Design review of a nanobody against an Arm DNA-binding domain

The target is an Arm DNA-binding domain-containing protein from Bacteroidaceae, possibly just one domain of it: MKSTFSVIYYLKRQVVKKDGTVPVMGRITVDGSQTQFSCKLTVDPKLWDTKGGRVTGRSTAALETNRMLDKMRVRINKHYQEIMERDNS

The starting nanobody, the binder, is: EVQLVESGGGLVQPGGSLRLSCVGSGRNSIIVLSGWYRQAPGQEPEFLARIRSRPSTKYADSVKGRFTISRDLAKSTVYLQMDYLKPEDTAVYYCNAEGLIYLKKAWGQGTQVTVSS

Predicted complex (target, then binder):
Amino acid sequence: MKSTFSVIYYLKRQVVKKDGTVPVMGRITVDGSQTQFSCKLTVDPKLWDTKGGRVTGRSTAALETNRMLDKMRVRINKHYQEIMERDNS
Amino acid sequence: EVQLVESGGGLVQPGGSLRLSCVGSGRNSIIVLSGWYRQAPGQEPEFLARIRSRPSTKYADSVKGRFTISRDLAKSTVYLQMDYLKPEDTAVYYCNAEGLIYLKKAWGQGTQVTVSS
């Protein structure tokens, strides 16, 4: 009866950019179905916390990247809630 | 960015059937909410059917029992099966969907359905 919804982040490790960074992907799970999207961000794979889905360390780049990922998750969740609220039958 | 393409329209005799398809640019384009509308010349768009992620369907009274909405998420496609077609069903048929990434309703270009002898 209740909808399930989550967003997780992971690296597309098979694609390495010239500067050694790797693209970050998102996976959305909605009521048992999944879809993926590009976060349009790249990170140093040596600094990626796979379990946490975030960049480790305290550098300005790491903190900004994690802030952008957090905002993205919040925005996507808000979009889902707004769609479901408007379609309340 | 969400793009939708309708197909399956055409000319059919009264009492006939058609199956419309709406292919999205990715699974996230149709995964939460998608639907079908139609518009005949000189008239306002008419809601027909919608399907959402917690699978439930809703139909306009004018098509209930004759039209069936369904989807195949693996193919990023929403379908409208139309049975027992009448001349009154003649219109351009549009699909739509709302995306999670951009929160923007996307519409296709439409596919013509003509029901005539």

The site includes the target's strand residues Ile28, Val30 and Ser33 to Phe37, and a helix face bearing His79, Tyr80, Ile83 and Met84. At its edges lie Met1, Ser3 and Asp31, and a C-terminal tail carrying Arg86 and Asp87. The binder's CDR1 spans strand and helix, CDR2 reaches the edges, and CDR3 covers the helix and nearby strand residues. Numbering is sequential along each chain and follows no antibody scheme.

All structures and binding changes here are computational predictions, not laboratory measurements. Each variant is compared with the template, the best design up to that point, which is initially the starting nanobody.

Tyr102Gln, in CDR3, is predicted to be harmless. Tyrosine and glutamine both only graze the target's His79, suggesting that the ring contributes little. With no gain, the template stays.

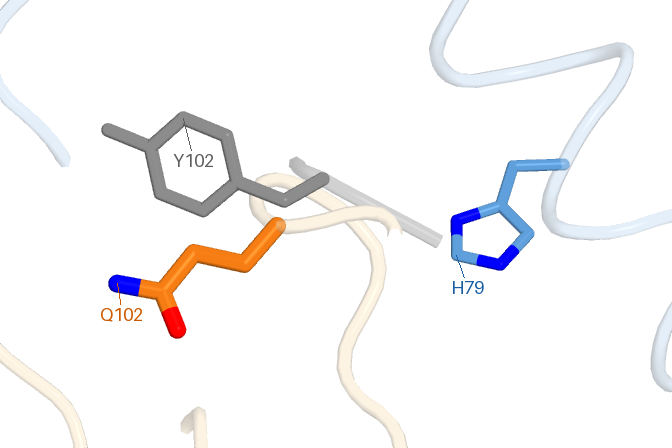
Tyr102Gln beside target His79, with the old side chain gray, the new one orange and target residues blue. These views use one predicted model apiece and draw its polar contacts as dashes; the description keeps to bonds found in a majority of the models.

With Leu33Val, in CDR1, predicted affinity decreases. Leucine rests against the target's Ile83, and the shorter, branched valine might fit there less well in this template. The variant has no reliable pose in which to check that.

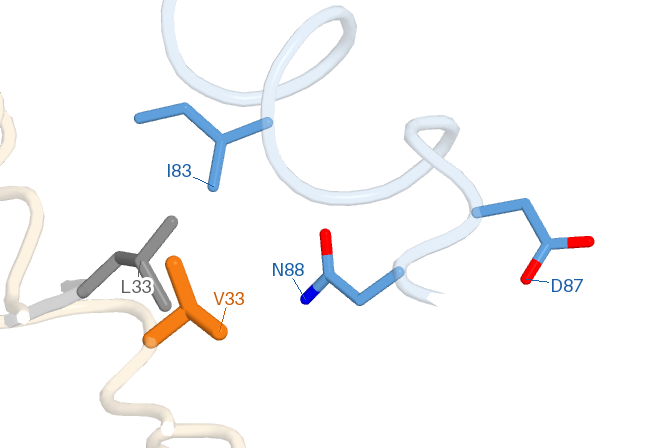
Leu33Val with target Ile83, Asp87 and Asn88.

Arg27Tyr + Arg50Met + Glu98Asp is a predicted loss. In the template, Arg27 hydrogen-bonds to the target's Gln34 backbone, while Arg50 and Glu98 form salt bridges with target Asp87 and Arg86. The edits remove both positive charges and shorten the acid, but the resulting pose is uncertain and no single edit can be blamed.

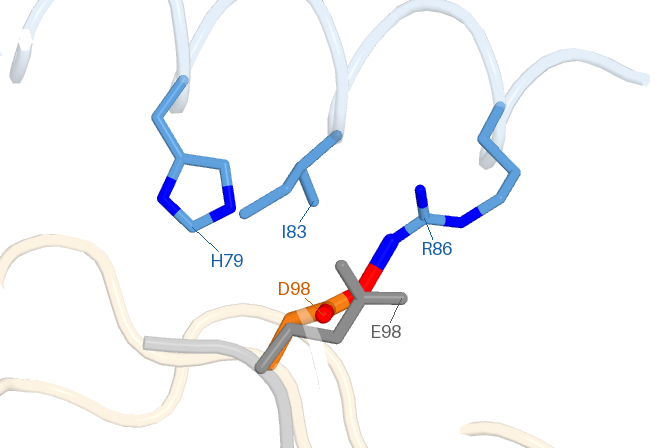
Glu98Asp with target His79, Ile83 and Arg86.

Ile30Leu, in CDR1, is predicted to be tolerated. Isoleucine has no consistent contact here, whereas leucine lies against the target's Val30, Gln34 and Thr35. Meanwhile the binder's Arg27 and Asn28 lose their hydrogen bonds to that strand, which may cancel the benefit. The edit is not kept.

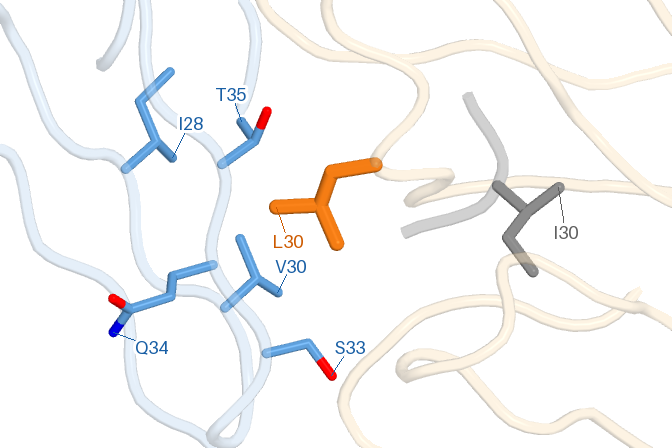
Ile30Leu with target Val30, Gln34 and Thr35, the old binder overlaid on the new pose.

Ser29Phe + Arg54Asn + Pro55Gly is predicted to be advantageous and becomes the template. In CDR2, Asn54 keeps arginine's hydrogen bonds to the target's Ser3 and Asp31, and trades a hydrogen bond to target Met1 for packing. Phe29 and Gly55 only brush the target, where their predecessors had no steady contact. The unedited Ile30 now settles against target Ile28, Thr29 and Val30, while the binder's Arg27 lets go of the strand. This reseating of CDR1 may explain the gain, though credit cannot be divided among the edits.

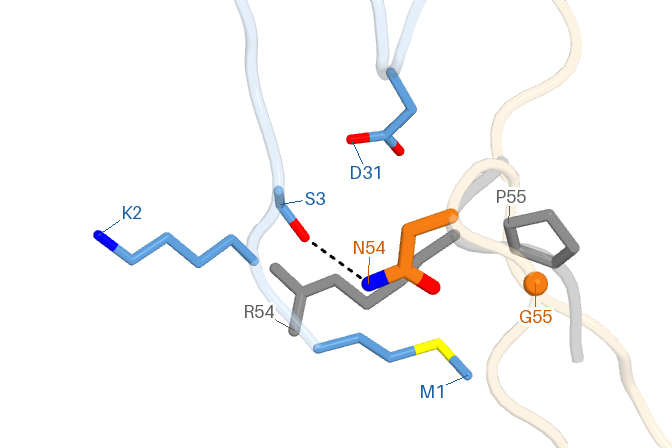
Arg54Asn and Pro55Gly with target Met1, Ser3 and Asp31.

Val32Asp + Gly99Ile + Ile101Glu brings a large predicted loss and no dependable pose. The template's Val32 sits against the target's Tyr80 and Ile83, and its Ile101 against target Ile28, Phe37 and Ile76. Burying acids on these nonpolar surfaces would strip them of water without supplying a partner, a likely cause. Added bulk at Gly99, close to the helix, could also contribute.

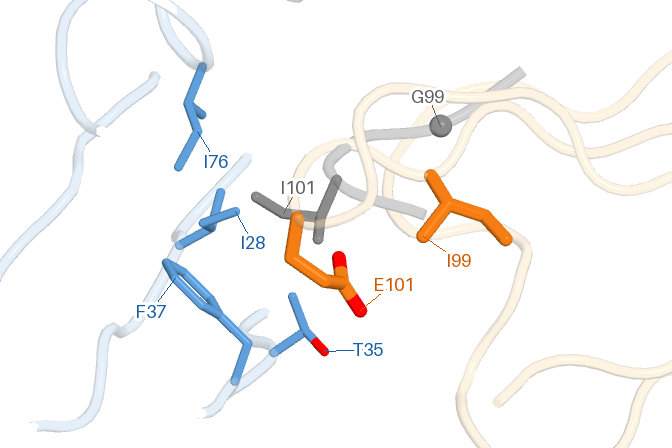
Ile101Glu and Gly99Ile with target Ile28, Thr35, Phe37 and Ile76.

Leu33Val, repeated on this template, is predicted to be harmless. Valine preserves leucine's packing with the target's Ile83 and Asp87. The cost seen earlier therefore seems to depend on the surrounding design. Leucine is retained.

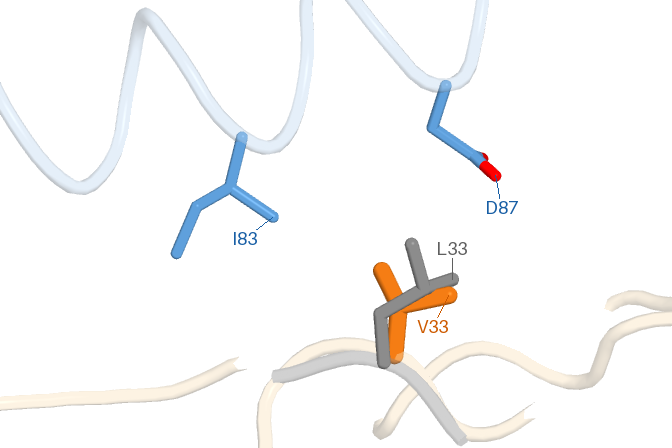
Leu33Val with target Ile83 and Asp87.

Predicted affinity decreases with Phe29Tyr + Arg52Lys + Gly99Arg. The template's Arg52 has a salt bridge to the target's Asp87 and a hydrogen bond to its Asn88; lysine instead bonds to the backbone of target Met84 and Arg86. Tyr29 loses a faint contact, and Arg99, like glycine, only skims the helix. The binder's Lys58 picks up Asp87, but its Leu33 and Arg50 stop packing there. A poorer fit to the tail is one possible reason.

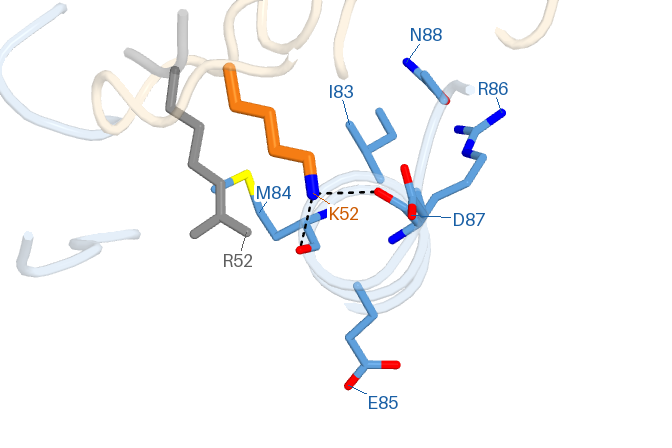
Arg52Lys with target Met84, Arg86, Asp87 and Asn88.

Asn28Ile + Phe29Pro + Ile30Arg is predicted to be harmful. The backbone hydrogen bond from binder position 28 to the target's Thr35 disappears. Arg30 touches only Thr35, where isoleucine covered the target from Ile28 to Val30 and Ser33 to Thr35. A long, charged side chain probably suits this partly nonpolar patch poorly, although Pro29, still only grazing the target, may also constrain the loop.

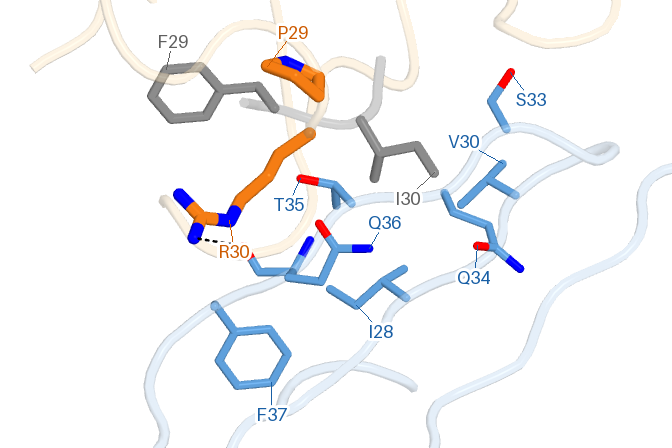
Ile30Arg and Phe29Pro with target Ile28, Val30 and Ser33 to Phe37.

Gly99Ala, in CDR3, leaves predicted affinity about the same. Glycine lightly touches the target's His79 and Ile83, and alanine only His79. The extra methyl appears to fit without adding useful packing, and the template keeps glycine.

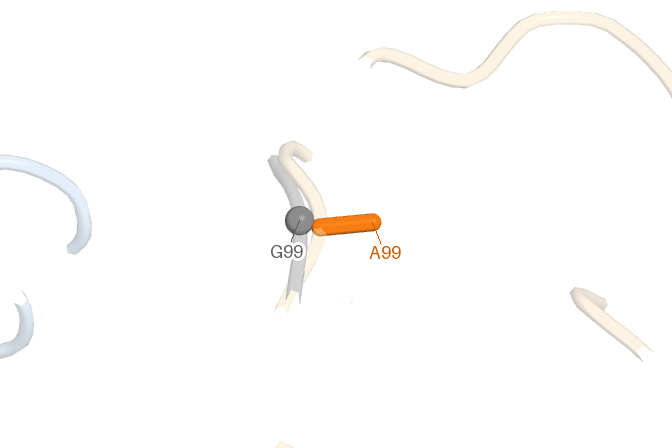
Gly99Ala, with no target residue close enough to be drawn.

Asn28Ser + Val32Ala + Leu100Tyr is predicted to be very damaging. The template's Leu100 nestles among the target's Phe5, Ile28, His79 and Tyr80, where tyrosine may be too large. Ala32 would offer less surface to target Tyr80 and Ile83, and Ser28 changes a residue whose backbone bonds to the strand. Without a trustworthy pose, these explanations remain conjecture.

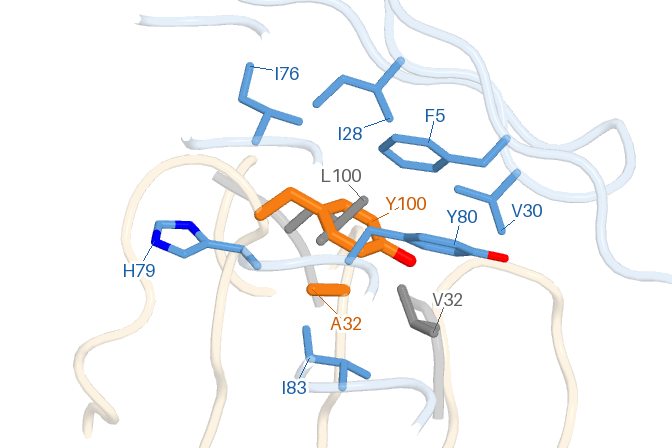
Leu100Tyr and Val32Ala with target Phe5, Ile28, His79, Tyr80 and Ile83.

With Glu98Ala, in CDR3, predicted affinity increases, and the edit joins the template. Alanine gives up the salt bridge to the target's Arg86 but still packs against its Ile83. The binder's Leu33 shifts from target Asp87 to Arg86 and Ser89, and its Asn28 gains a hydrogen bond to the target's Gln36 backbone. An exposed salt bridge can be worth little, and removing the glutamate plausibly lets the tail settle against the binder.

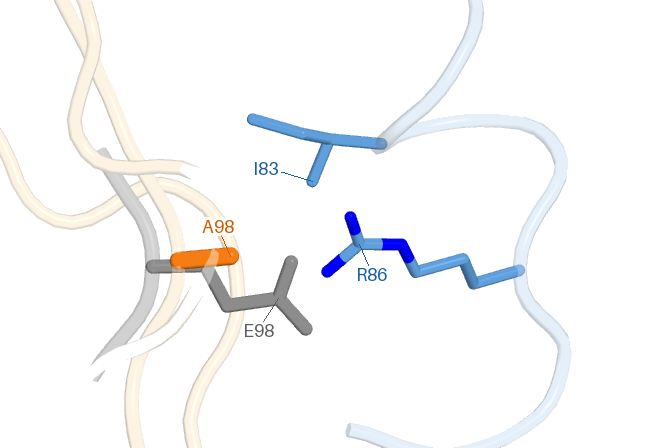
Glu98Ala with target Ile83 and Arg86.

Ile30Leu + Ile101Leu + Leu103Glu sharply decreases predicted affinity. Leu30 touches the same residues as isoleucine, while Leu101 keeps the target's Ile28 but loses its Phe37. Glu103 forms a salt bridge with target Arg75, where leucine had no steady contact. That pair evidently does not compensate, and the newly gained contacts of the binder's Asn28 and Leu33 are lost.

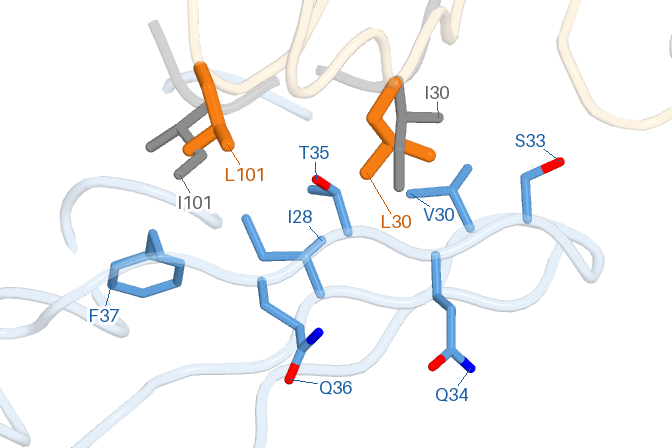
Ile30Leu and Ile101Leu with target Ile28, Val30, Thr35 and Phe37.

Ile30Leu + Leu33Val + Leu103Glu is a large predicted loss. Leu30 keeps its neighbors and Glu103 finds no partner. Valine touches the target's Asp87 in place of Ile83, Arg86 and Ser89, and the binder's Gly35 and Tyr37 lose their hydrogen bonds to Ser89. The hold on the tail appears weakened, though which edit causes this is unresolved.

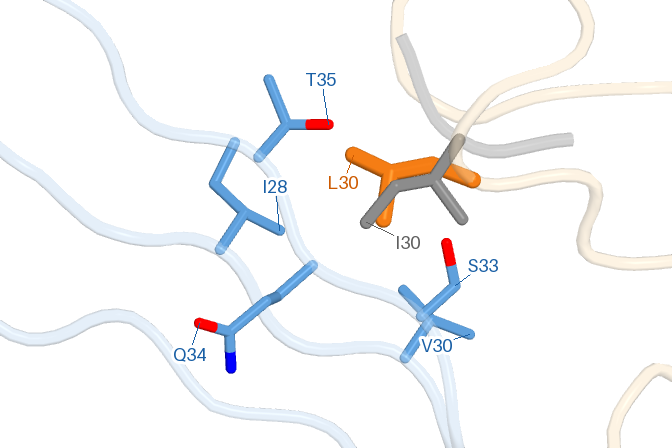
Ile30Leu with target Ile28, Val30 and Ser33 to Thr35.

Leu33Pro + Gly35Ala + Arg50Ser is predicted to be very harmful, and its placement is uncertain. All three template residues hold the target's tail: Leu33 by packing, Gly35 by a backbone hydrogen bond to Ser89, and Arg50 by bonding to the Asp87 backbone. Proline could distort the binder's backbone, alanine could crowd the tail, and serine probably cannot reach it.

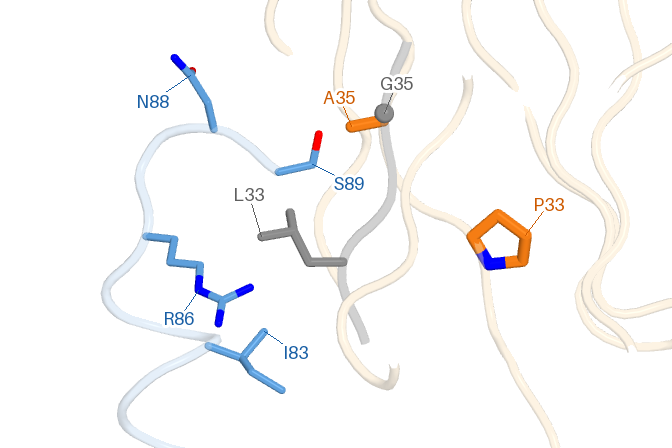
Leu33Pro and Gly35Ala with target Ile83, Arg86 and Ser89, the variant overlaid on the template's pose.

Leu103Glu alone greatly decreases predicted affinity. Leucine has no steady target contact, while glutamate lies against the target's His79. The binder's Leu100 and Ile101 both lose target Ile28, and its Asn28 loses the bond to target Gln36. The acid may unsettle CDR3, and it could by itself account for the losses in both earlier combinations containing it.

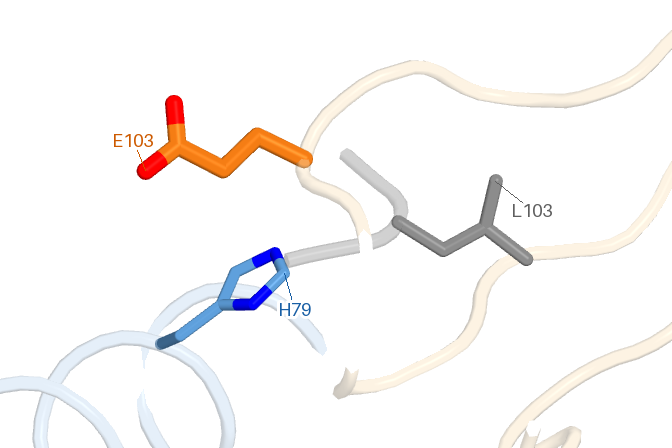
Leu103Glu beside target His79.

For Ile30Leu + Gly99Ala + Leu103Glu, the predicted loss is large. Leu30 adds a contact with the target's Thr29, but position 99 loses its backbone hydrogen bond to target His79, which Glu103 only brushes. The binder's Arg50 regains a salt bridge to target Asp87 without rescuing the design. Since Leu103Glu is costly alone, this says little about its companions.

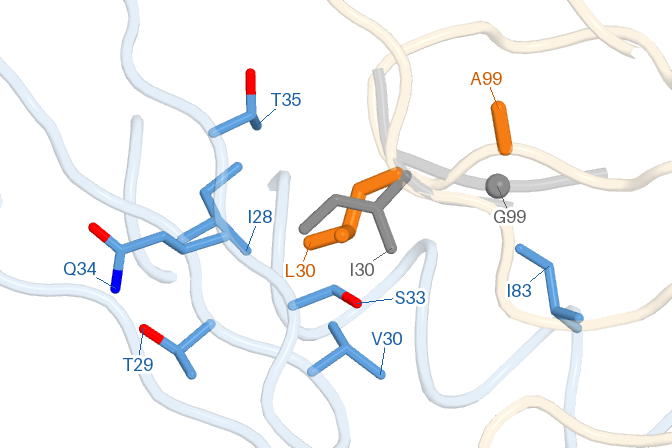
Ile30Leu and Gly99Ala with target Ile28 to Val30, Thr35 and Ile83.

Ile30Leu alone is predicted to be strongly damaging on this template, although the starting design tolerated it. Both side chains touch the target's Ile28, Val30 and Ser33 to Thr35, so local contacts do not explain the difference. Elsewhere, the binder's Asn28 loses target Gln36, and its Leu33 slips from target Arg86 and Ser89 back to Asp87. Isoleucine's branching may matter once position 30 is seated on the strand, helping to preserve the arrangement that came with Glu98Ala.

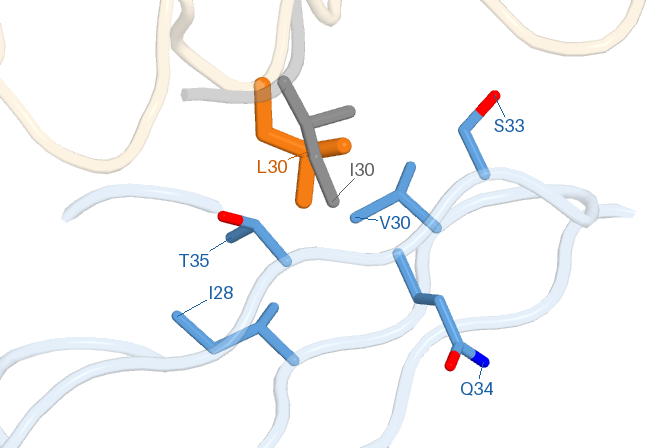
Ile30Leu with target Ile28, Val30 and Ser33 to Thr35.

With Ile30Leu + Gly99Ala + Ile101Leu, predicted affinity falls steeply. Leu101 leaves the target's Ile28 and Phe37 for its Ile76, and takes over the backbone hydrogen bond to target His79 that Gly99 made. Leu30 keeps the same neighbors, but the binder's Asn28 and Leu33 change as they do with Ile30Leu alone, so that edit may be sufficient explanation.

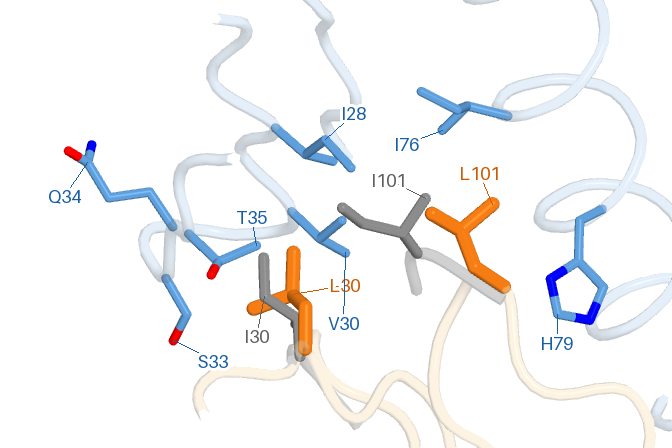
Ile30Leu and Ile101Leu with target Ile28, Val30, Thr35, Ile76 and His79.

The best design carries Ser29Phe + Arg54Asn + Pro55Gly + Glu98Ala. Its predicted affinity is far above that of the start, although its modelled interface is only moderately confident.

Its sequence is: EVQLVESGGGLVQPGGSLRLSCVGSGRNFIIVLSGWYRQAPGQEPEFLARIRSNGSTKYADSVKGRFTISRDLAKSTVYLQMDYLKPEDTAVYYCNAAGLIYLKKAWGQGTQVTVSS

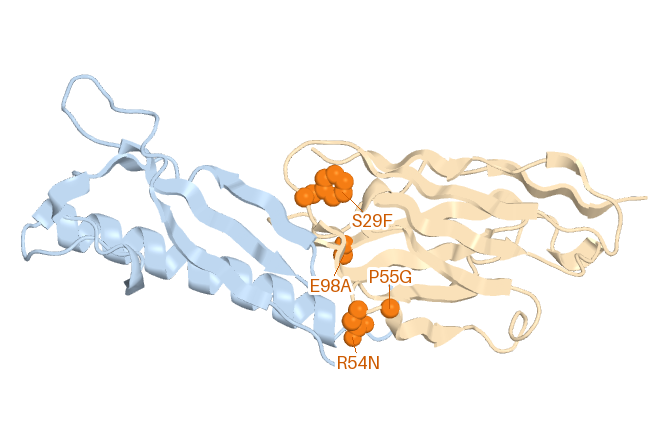
The whole final complex, with the target pale blue, the binder pale orange and side chains that differ from the start as orange spheres.

For this target, the predictions favor an aliphatic core spanning strand and helix. The binder's Ile30 covers the target's Ile28, Val30 and Ser33 to Thr35, and even leucine is a poor substitute in the best design. Binder Val32 meets target Tyr80 and Ile83, while binder Leu100 and Ile101 together cover target Ile28, Phe37, His79 and Tyr80. Medium-sized nonpolar side chains appear to suit these three positions, though they were changed only in combinations.

Around that core, the predictions favor alanine over glutamate at binder position 98, with Leu33 against the target's Ile83 and tail. The binder's Gly35, Tyr37 and Asn96 hydrogen-bond to target Ser89, its Arg50 and Arg52 bond to the tail's backbone, and its Lys58 pairs with target Asp87. Small polar residues, the binder's Ser53 and Asn54, meet target Asp31 and Ser3. Binder Asn28 bonds to the target's Gln36 backbone, a link missing from every later variant with a reliable pose.

The predictions argue against charges in the nonpolar core, glutamate at binder position 103, and valuing a salt bridge for its own sake. An edit that is harmless on one template also needs rechecking on the next, because a close fit to this strand and tail can make even a conservative change costly.